Client: The target is a bacterial DNA-deoxyinosine glycosylase: MIEHPLEPIIDEQCEVLILGSFPSVKSREISFYYGHPQNRFWKIIGTITETNYETIEDKKKMLLEHHIAIWDIIHSCTITGSSDASIKDVVPNDIKTLIQGTNIKRIYCNGGTSLKLYKKYQEKETGIKAILLPSSSPANARYRLCDLVDIWKKKLTL

The starting minibinder is: QEPLSERIYRIIRRVKRRIRRLQAAPRSPENRRELRRLYRIVKALYRLAEAAYEEEMARRRRQ

Folding the sequences together gives this model.
């Protein structure tokens, strides 16, 4: 059983929520979201918003200045090895409560696993259908950075 | 001795270079099939690299 170690990044002014499934090993190691050096999340958001994201504090500031919240769907789970396919005994985070008191009207899922989990655990509770974003993970070799930026920009409508 | 995770990352880089070459080549059913295969291989390799990395970090903490 592994518990999600990261607090959500959110404030009352947020309009958009982007959800992953569960933080990677490297993200847990550095105690920050999308910590794998090859993960394109920060580059995508920084390019779309034309904002500096050099430090962790820059990344938090970038998100909140553009009214973007982030979290993950899984609070805790049992995992065999490090495969997403082995994830079981999911205890989801409480997304409905998270978004109360905010301006969030749109929810996005970073990758297909995140969308599948959102539909299973969250969609009925929030009443919001999430929008799929092609994964920012380096394992998603189909998409180049420029492809992801184009798609994310169109879908996020910041 | 180089850690197993780093050796797997080198293999991943080689597979990604082949992906980019096929993406730049003229489209064909054969190239599209090979690309789909390579996309799956990269995902599997990342899972293996993460497992290897976790074990390496666990060993270091026990030291």
């Amino acid at each position: 059983m592994i518990e999600h170690p990261l607090e959500p990044i959110i404030d009352e002014q947020c309009e958009v929520l982007i959800l992953g499934s569960f933080p990677s090993v490297k993200s847990r190691e550095i105690s920050f979201y999308y910590g794998h050096p090859q993960n394109r999340f920060w580059k995508i958001i920084g390019t779309i918003t034309e904002t500096n994201y050099e430090t962790i504090e820059d990344k938090k500031k970038m998100l909140l200045e553009h009214h973007i919240a982030i979290w993950d769907i899984i609070h805790s789970c049992t995992i065999t090895g490090s495969s997403d396919a082995s994830i079981k005994d999911v205890v989801p985070n409480d997304i409905k409560t998270l978004i109360q008191g905010t301006n969030i009207k749109r929810i996005y899922c970073n990758g297909g696993t995140s969308l599948k989990l959102y539909k299973k655990y969250q969609e009925k509770e929030t009443g919001i259908k999430a929008i799929l974003l092609p994964s920012s993970s380096p394992a998603n070799a189909r998409y180049r950075l420029c492809d992801l930026v184009d798609i994310w920009k169109k879908k996020l409508t910041l | 001795q180089e850690p197993l995770s780093e050796r797997i990352y080198r293999i991943i880089r080689r597979v990604k270079r082949r992906i980019r070459r096929l993406q730049a080549a003229p489209r064909s059913p054969e190239n599209r099939r090979e690309l789909r295969r390579l996309y799956r291989i990269v995902k599997a390799l990342y899972r293996l690299a993460e497992a290897a990395y976790e074990e390496e970090m666990a060993r270091r903490r026990r030291q």

Consultant: Every structure and change in binding here is a prediction, not a measurement.

Client: Is R20M+E54K predicted to be harmful or helpful?

Consultant: Very harmful, apparently. Binder Arg20 hydrogen-bonds to the backbone of target Ala141 and rests against Arg144, while binder Glu54 forms a salt bridge with target Arg28. Methionine cannot donate that bond, and lysine may repel Arg28. The candidate has no reliable placement, and either replacement could be responsible. The starting design remains the template, our best so far.

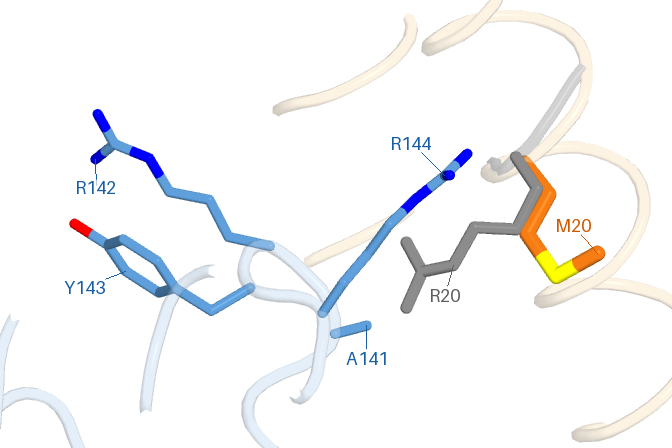
R20M overlaid on the template's pose near target Ala141 and Arg144, with the old side chain gray, the new orange and target residues blue. The close-ups each come from a single predicted structure, whose polar contacts are dashed; the text counts only contacts that most of the models share.

Client: I'm worried R47Y might wreck binding. Should I be?

Consultant: No, it seems to leave predicted binding alone. Tyrosine lies against target Ser83 as arginine does, so the charge looks dispensable. Elsewhere, the binder gains contact with target His36 and Ser82 but loses some with Ala139. The template stays.

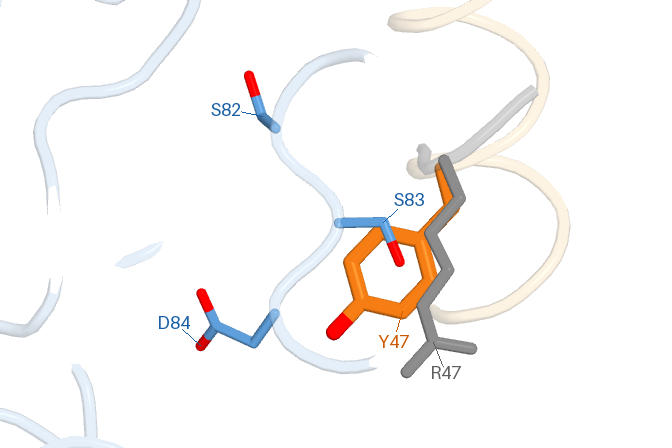
R47Y beside target Ser82, Ser83 and Asp84.

Client: Predicted gain, loss or no change from R20N+Y53Q?

Consultant: Loss. Binder Tyr53 covers target Val25, Lys26 and Glu29 and hydrogen-bonds to Glu29. Neither Gln53 nor Asn20 holds a lasting contact, though binder Met57 now meets Glu29. Shorter reach and the missing ring could each contribute.

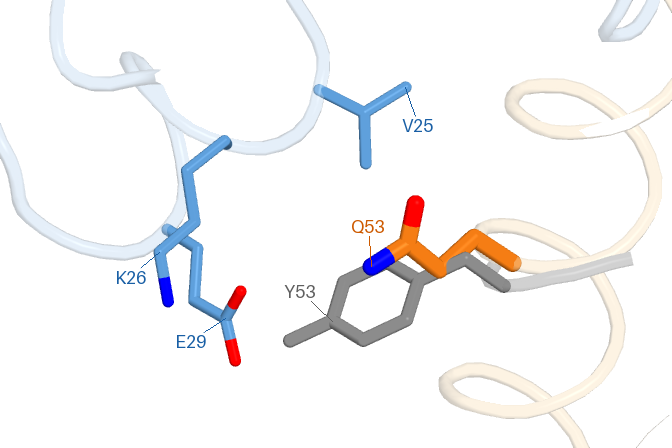
Y53Q with target Val25, Lys26 and Glu29.

Client: With V42W+R47S, does the modelled binder become less sticky?

Consultant: Yes, much less. Trp42 retains valine's contacts with target Ala139 and Ala141 and adds a hydrogen bond to Pro138's backbone. However, binder Lys16 loses its bond to that backbone, binder Lys43 leaves Ala139, and Ser47 only grazes target Ser83. Tryptophan may crowd its neighbours, but the serine could matter too.

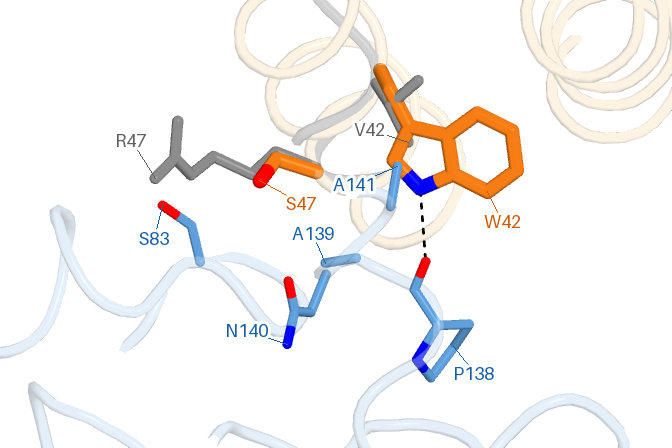
V42W+R47S with target Ser83, Pro138, Ala139 and Ala141.

Client: Can you tell me whether V42T+E50D damages the interface?

Consultant: No, predicted binding holds. Threonine, shaped much like valine, keeps the contacts with target Ala139 and Ala141. Asp50 hydrogen-bonds to target Ser82, which Glu50 only brushes, but that brings no net advantage, so neither is kept.

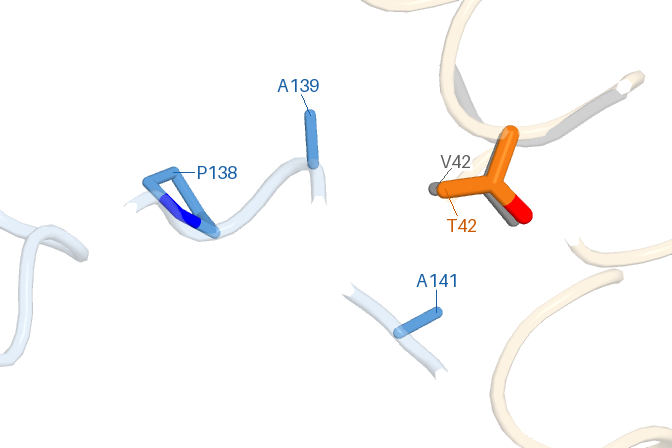
V42T beside target Pro138, Ala139 and Ala141.

Client: What would you anticipate from Q23N+Y46Q?

Consultant: A steep predicted decline, with no trustworthy binding arrangement. In the template, binder Gln23 hydrogen-bonds to the backbone of target Arg142, and binder Tyr46 lies against target Pro138 and Ala139. Asparagine may fall short, and glutamine offers no broad ring for the proline; their effects cannot be separated.

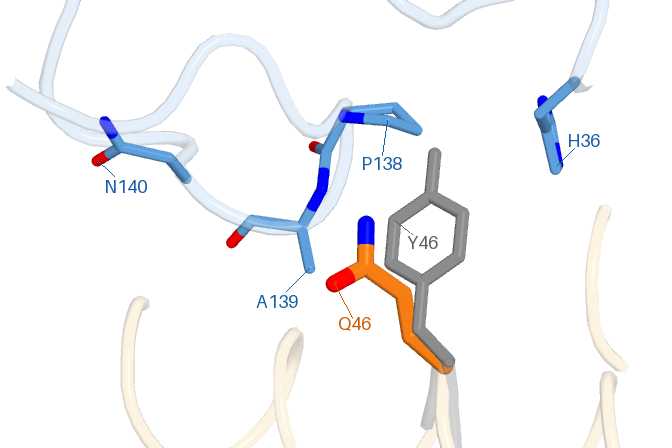
Y46Q overlaid on the template's pose near target His36, Pro138 and Ala139.

Client: Is Y53H harmful or helpful?

Consultant: Neither, in the predictions, so the template stands. Histidine still touches and hydrogen-bonds to target Glu29 while giving up Val25 and Lys26. A smaller polar ring that reaches Glu29 seems sufficient.

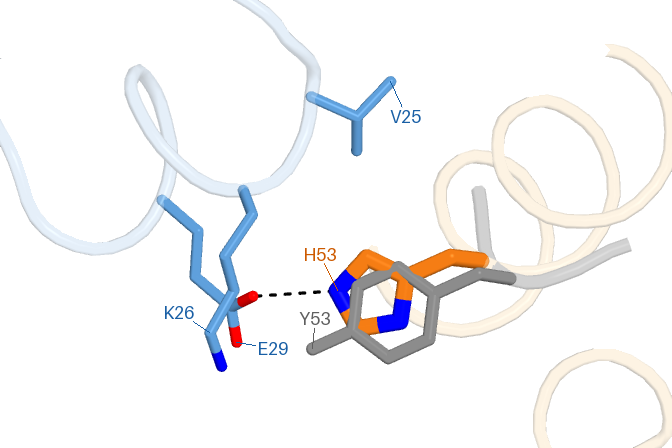
Y53H with target Val25, Lys26 and Glu29.

Client: Should I worry about Y9K?

Consultant: Yes, binding is predicted to worsen sharply, and the candidate finds no dependable position. Binder Tyr9, in the first helix, only skims target His36, so its contacts do not explain so large a loss.

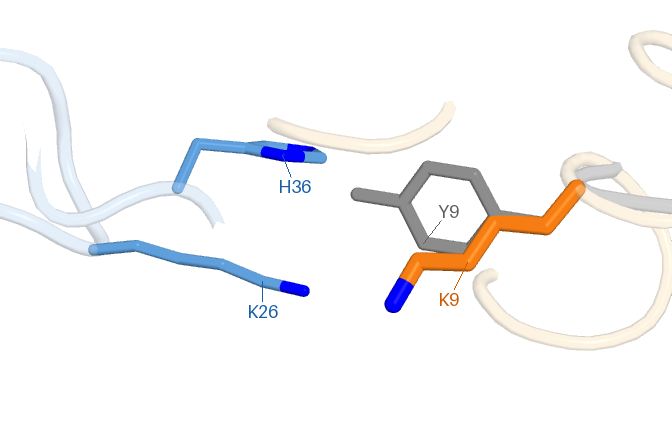
Y9K overlaid on the template's pose near target Lys26 and His36.

Client: Gain, loss or no change from A51K+E54L?

Consultant: A large predicted loss. Binder position 51 has no stable target contact before or after. Leucine cannot keep Glu54's salt bridge with target Arg28, and the binder docks differently, with Leu54 against the target's Lys43 and Leu145. Both candidates lacking Glu54 fare badly, suggesting the acid helps orient the binder, though each carries another replacement.

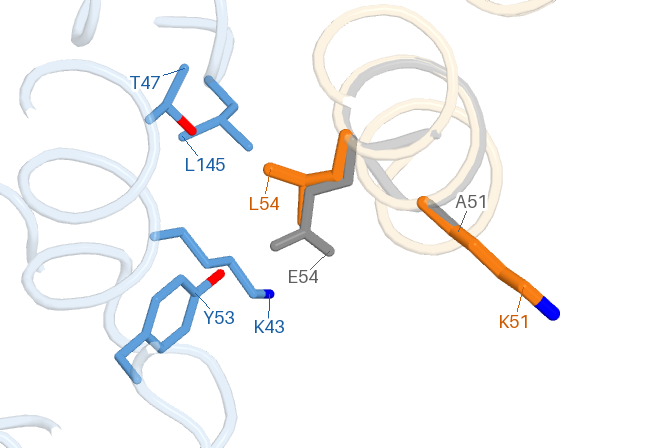
A51K+E54L near target Lys43 and Leu145, with the template overlaid on the candidate's pose.

Client: Does I19L+M57N make the binder less sticky?

Consultant: Yes, less sticky by prediction. Leu19 only grazes target Ala141, as isoleucine does. Asn57 turns methionine's faint contact with target Glu29 into a hydrogen bond. The contacts leave the decline unexplained; an added bond is no guarantee of improvement.

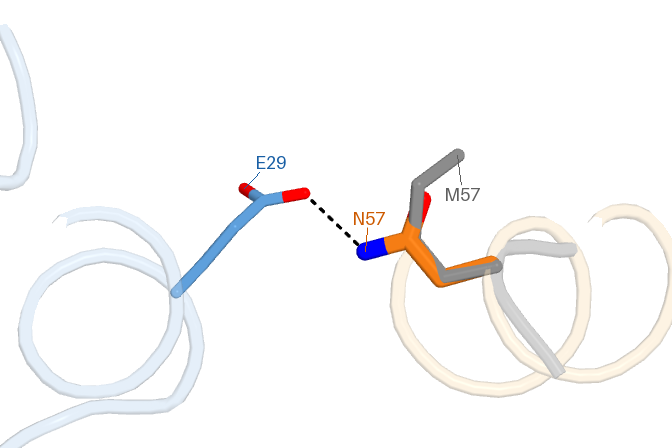
M57N beside target Glu29.

Client: Would R27P damage the interface?

Consultant: No, binding is expected to hold. This binder position lies in the loop between its helices, where neither residue engages the target consistently. Proline's rigidity seems tolerated, but the template is unchanged.

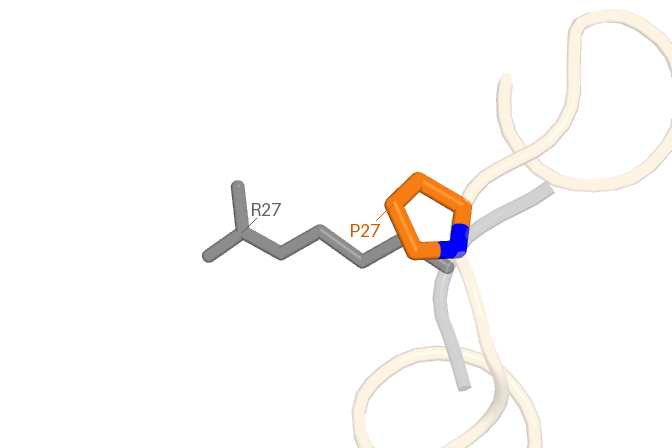
R27P, with no target residue near enough to draw.

Client: What outcome would you anticipate for Y39H?

Consultant: A severe predicted decline, with no convincing docked structure. Binder Tyr39, in the second helix, presses against target Ala141 and Arg142. Histidine is smaller and more polar, and may cover that surface poorly. Tolerance for it at position 53 does not transfer here.

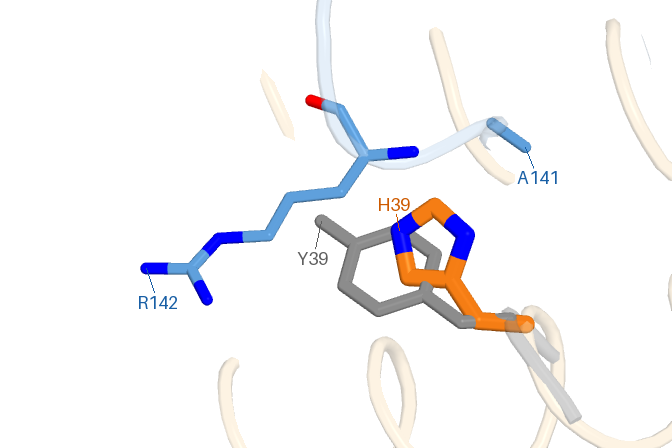
Y39H overlaid on the template's pose near target Ala141 and Arg142.

Client: Is Y9H+Y39F harmful or helpful?

Consultant: Harmful, the predictions suggest. Phe39 preserves the contacts with target Ala141 and Arg142, while His9 only brushes target His36 and Gln38. The contacts reveal no clear cause, and either lost tyrosine could matter.

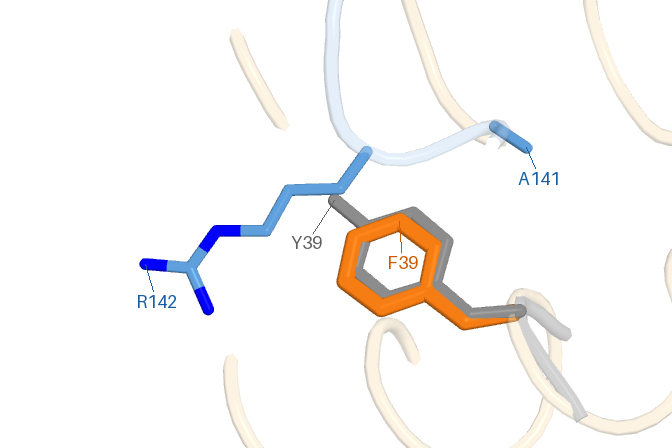
Y39F beside target Ala141 and Arg142.

Client: Might R36E wreck binding?

Consultant: No, it is predicted to enhance it. Binder Arg36, in the second helix, has no lasting target contact, whereas Glu36 forms a salt bridge with target Arg142. Reversing the charge plausibly turns repulsion into attraction. This candidate becomes the template.

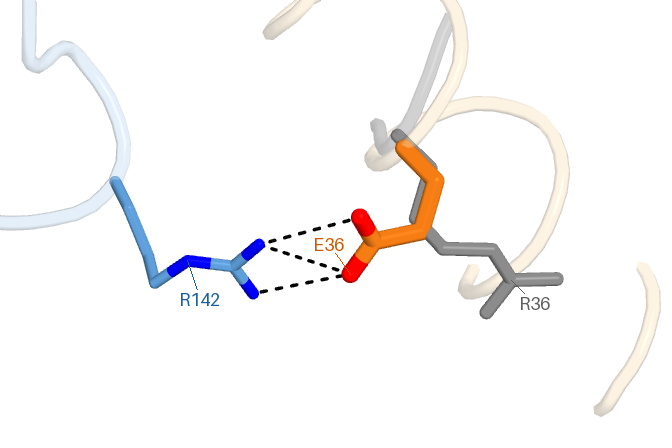
R36E beside target Arg142.

Client: Gain, loss or no change from Y39L+R47F?

Consultant: A predicted loss. Leu39 still meets target Ala141 and Arg142, and Phe47 lies against target Thr80 and Ser83, where arginine now hardly reaches Ser83. Binder Lys16 gains contact with Ala141, while binder Val42 loses Ala139. Since a ring at 47 is tolerated in R47Y, I suspect Leu39, without proof.

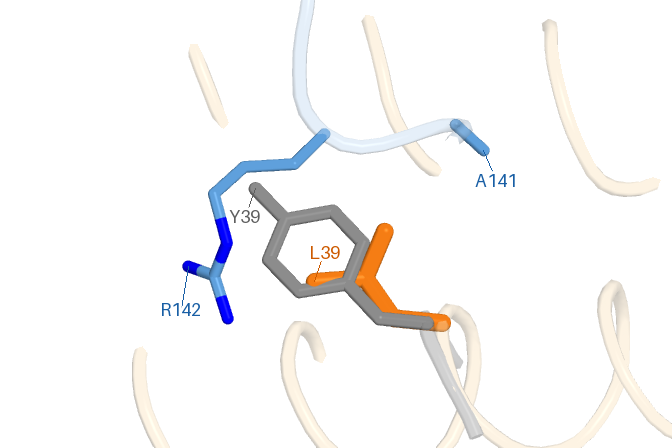
Y39L beside target Ala141 and Arg142.

Client: With K43L+Y46W, does the binder become less sticky?

Consultant: No, about equally sticky in the model. Leu43 touches target Ala139 as lysine does. Trp46 keeps target Pro138 and Ala139 and reaches His36, but lacks the hydrogen bond Tyr46 makes to target Gln38 in this template. Another large ring apparently serves, though neither replacement is carried forward.

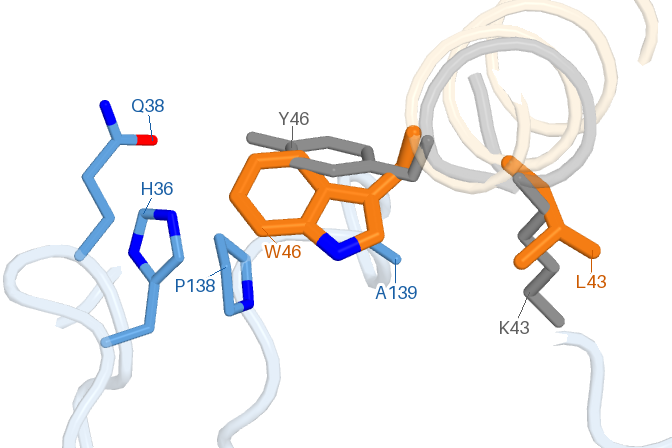
K43L+Y46W with target His36, Gln38, Pro138 and Ala139.

Client: Does I12M+A24D damage the interface?

Consultant: No, it is predicted to benefit binding. Neither original residue, both in the first helix, holds a target contact. Met12 just grazes target Pro138, while Asp24 forms a salt bridge with target Arg144. Binder Tyr9 now hydrogen-bonds to target His36, and binder Tyr46 trades its Gln38 bond for contact with His36. The charge pairing is a plausible cause, but is not isolated. Both replacements enter the template.

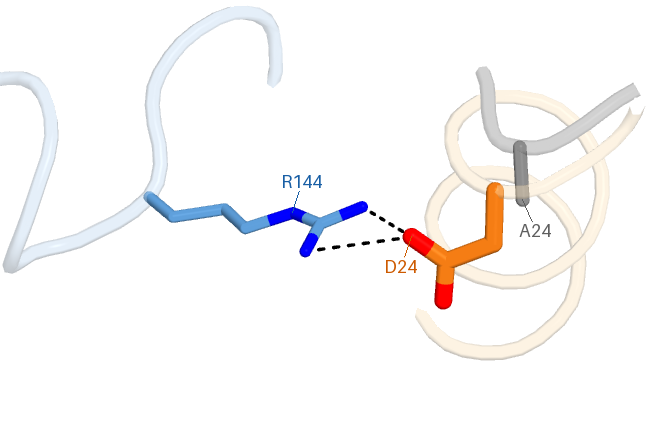
A24D beside target Arg144.

Client: What would you anticipate from Y46I?

Consultant: A large predicted decline. Isoleucine keeps target Pro138 and Ala139 but misses His36 and Ser82, which tyrosine also spans in this template. Binder Arg47 loses target Ser83, and binder Glu50 loses its hydrogen bond to His36. Alongside the glutamine and tryptophan candidates, this suggests the site needs a broad ring, beyond mere hydrophobicity.

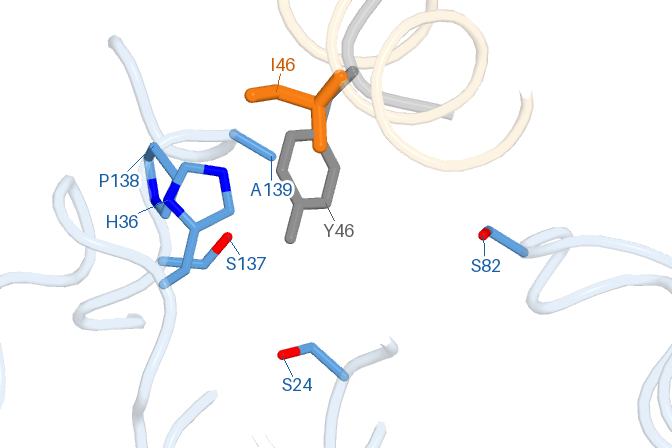
Y46I with target His36, Ser82, Pro138 and Ala139.

Client: Is E36D harmful or helpful?

Consultant: Neither, by prediction. The shorter aspartate only skims target Arg142, losing the salt bridge. The earlier gain may therefore owe more to having an acid instead of arginine nearby than to the bridge itself. Glu36 stays.

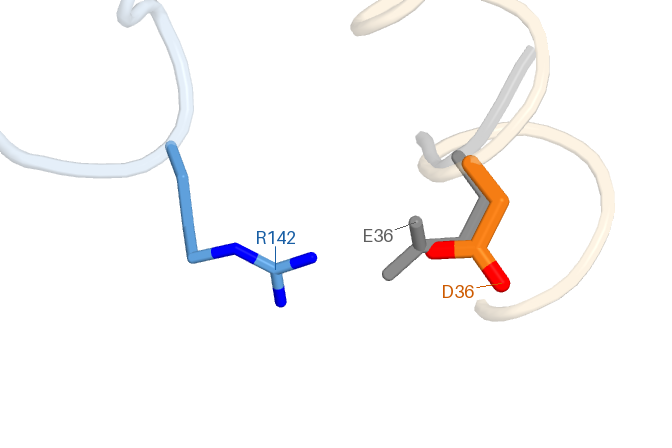
E36D beside target Arg142.

Client: Which design is best overall?

Consultant: The one carrying I12M+A24D+R36E, predicted to bind better than the start, with a confidently modelled interface: QEPLSERIYRIMRRVKRRIRRLQDAPRSPENRRELERLYRIVKALYRLAEAAYEEEMARRRRQ

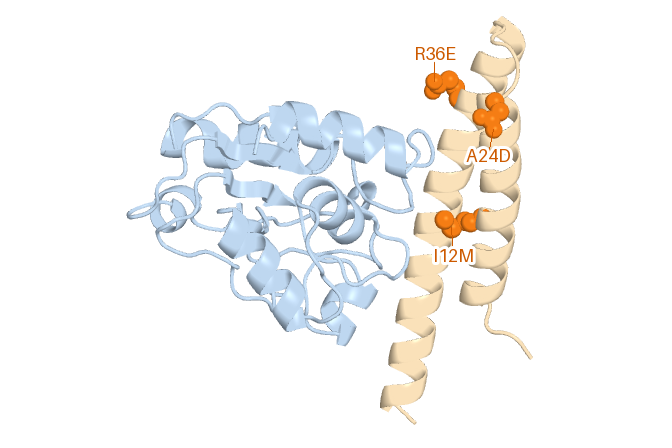
The final complex, with the target pale blue, the binder pale orange and side chains differing from the start as orange spheres.

Client: What does this target want from a binder?

Consultant: The predictions favor aromatic and compact side chains along the target loop from Pro138 to Arg142, with acids facing its arginines. Binder position 46 needs a large ring, tyrosine or tryptophan, across target His36, Pro138 and Ala139. Position 39 does best with tyrosine against Ala141 and Arg142, and position 9 with tyrosine beside His36. Valine or threonine suits position 42, while 53 accepts tyrosine or histidine bonding to target Glu29.

The favored acids are Glu or Asp at binder position 36 near target Arg142, Asp24 facing Arg144, and Glu54 facing Arg28, although only position 36 is tested alone. Binder Lys16 and Gln23 bond to the target loop's backbone, and binder Glu50 to His36 and Ser82. Positions 43 and 47 touch the target but allow some variation.

The predictions argue against isoleucine at 46, histidine at 39, lysine at 9 and arginine at 36. Paired replacements also suggest avoiding bulk at 42 and keeping Arg20 and Glu54, though Arg20 is not among the final design's main contacts.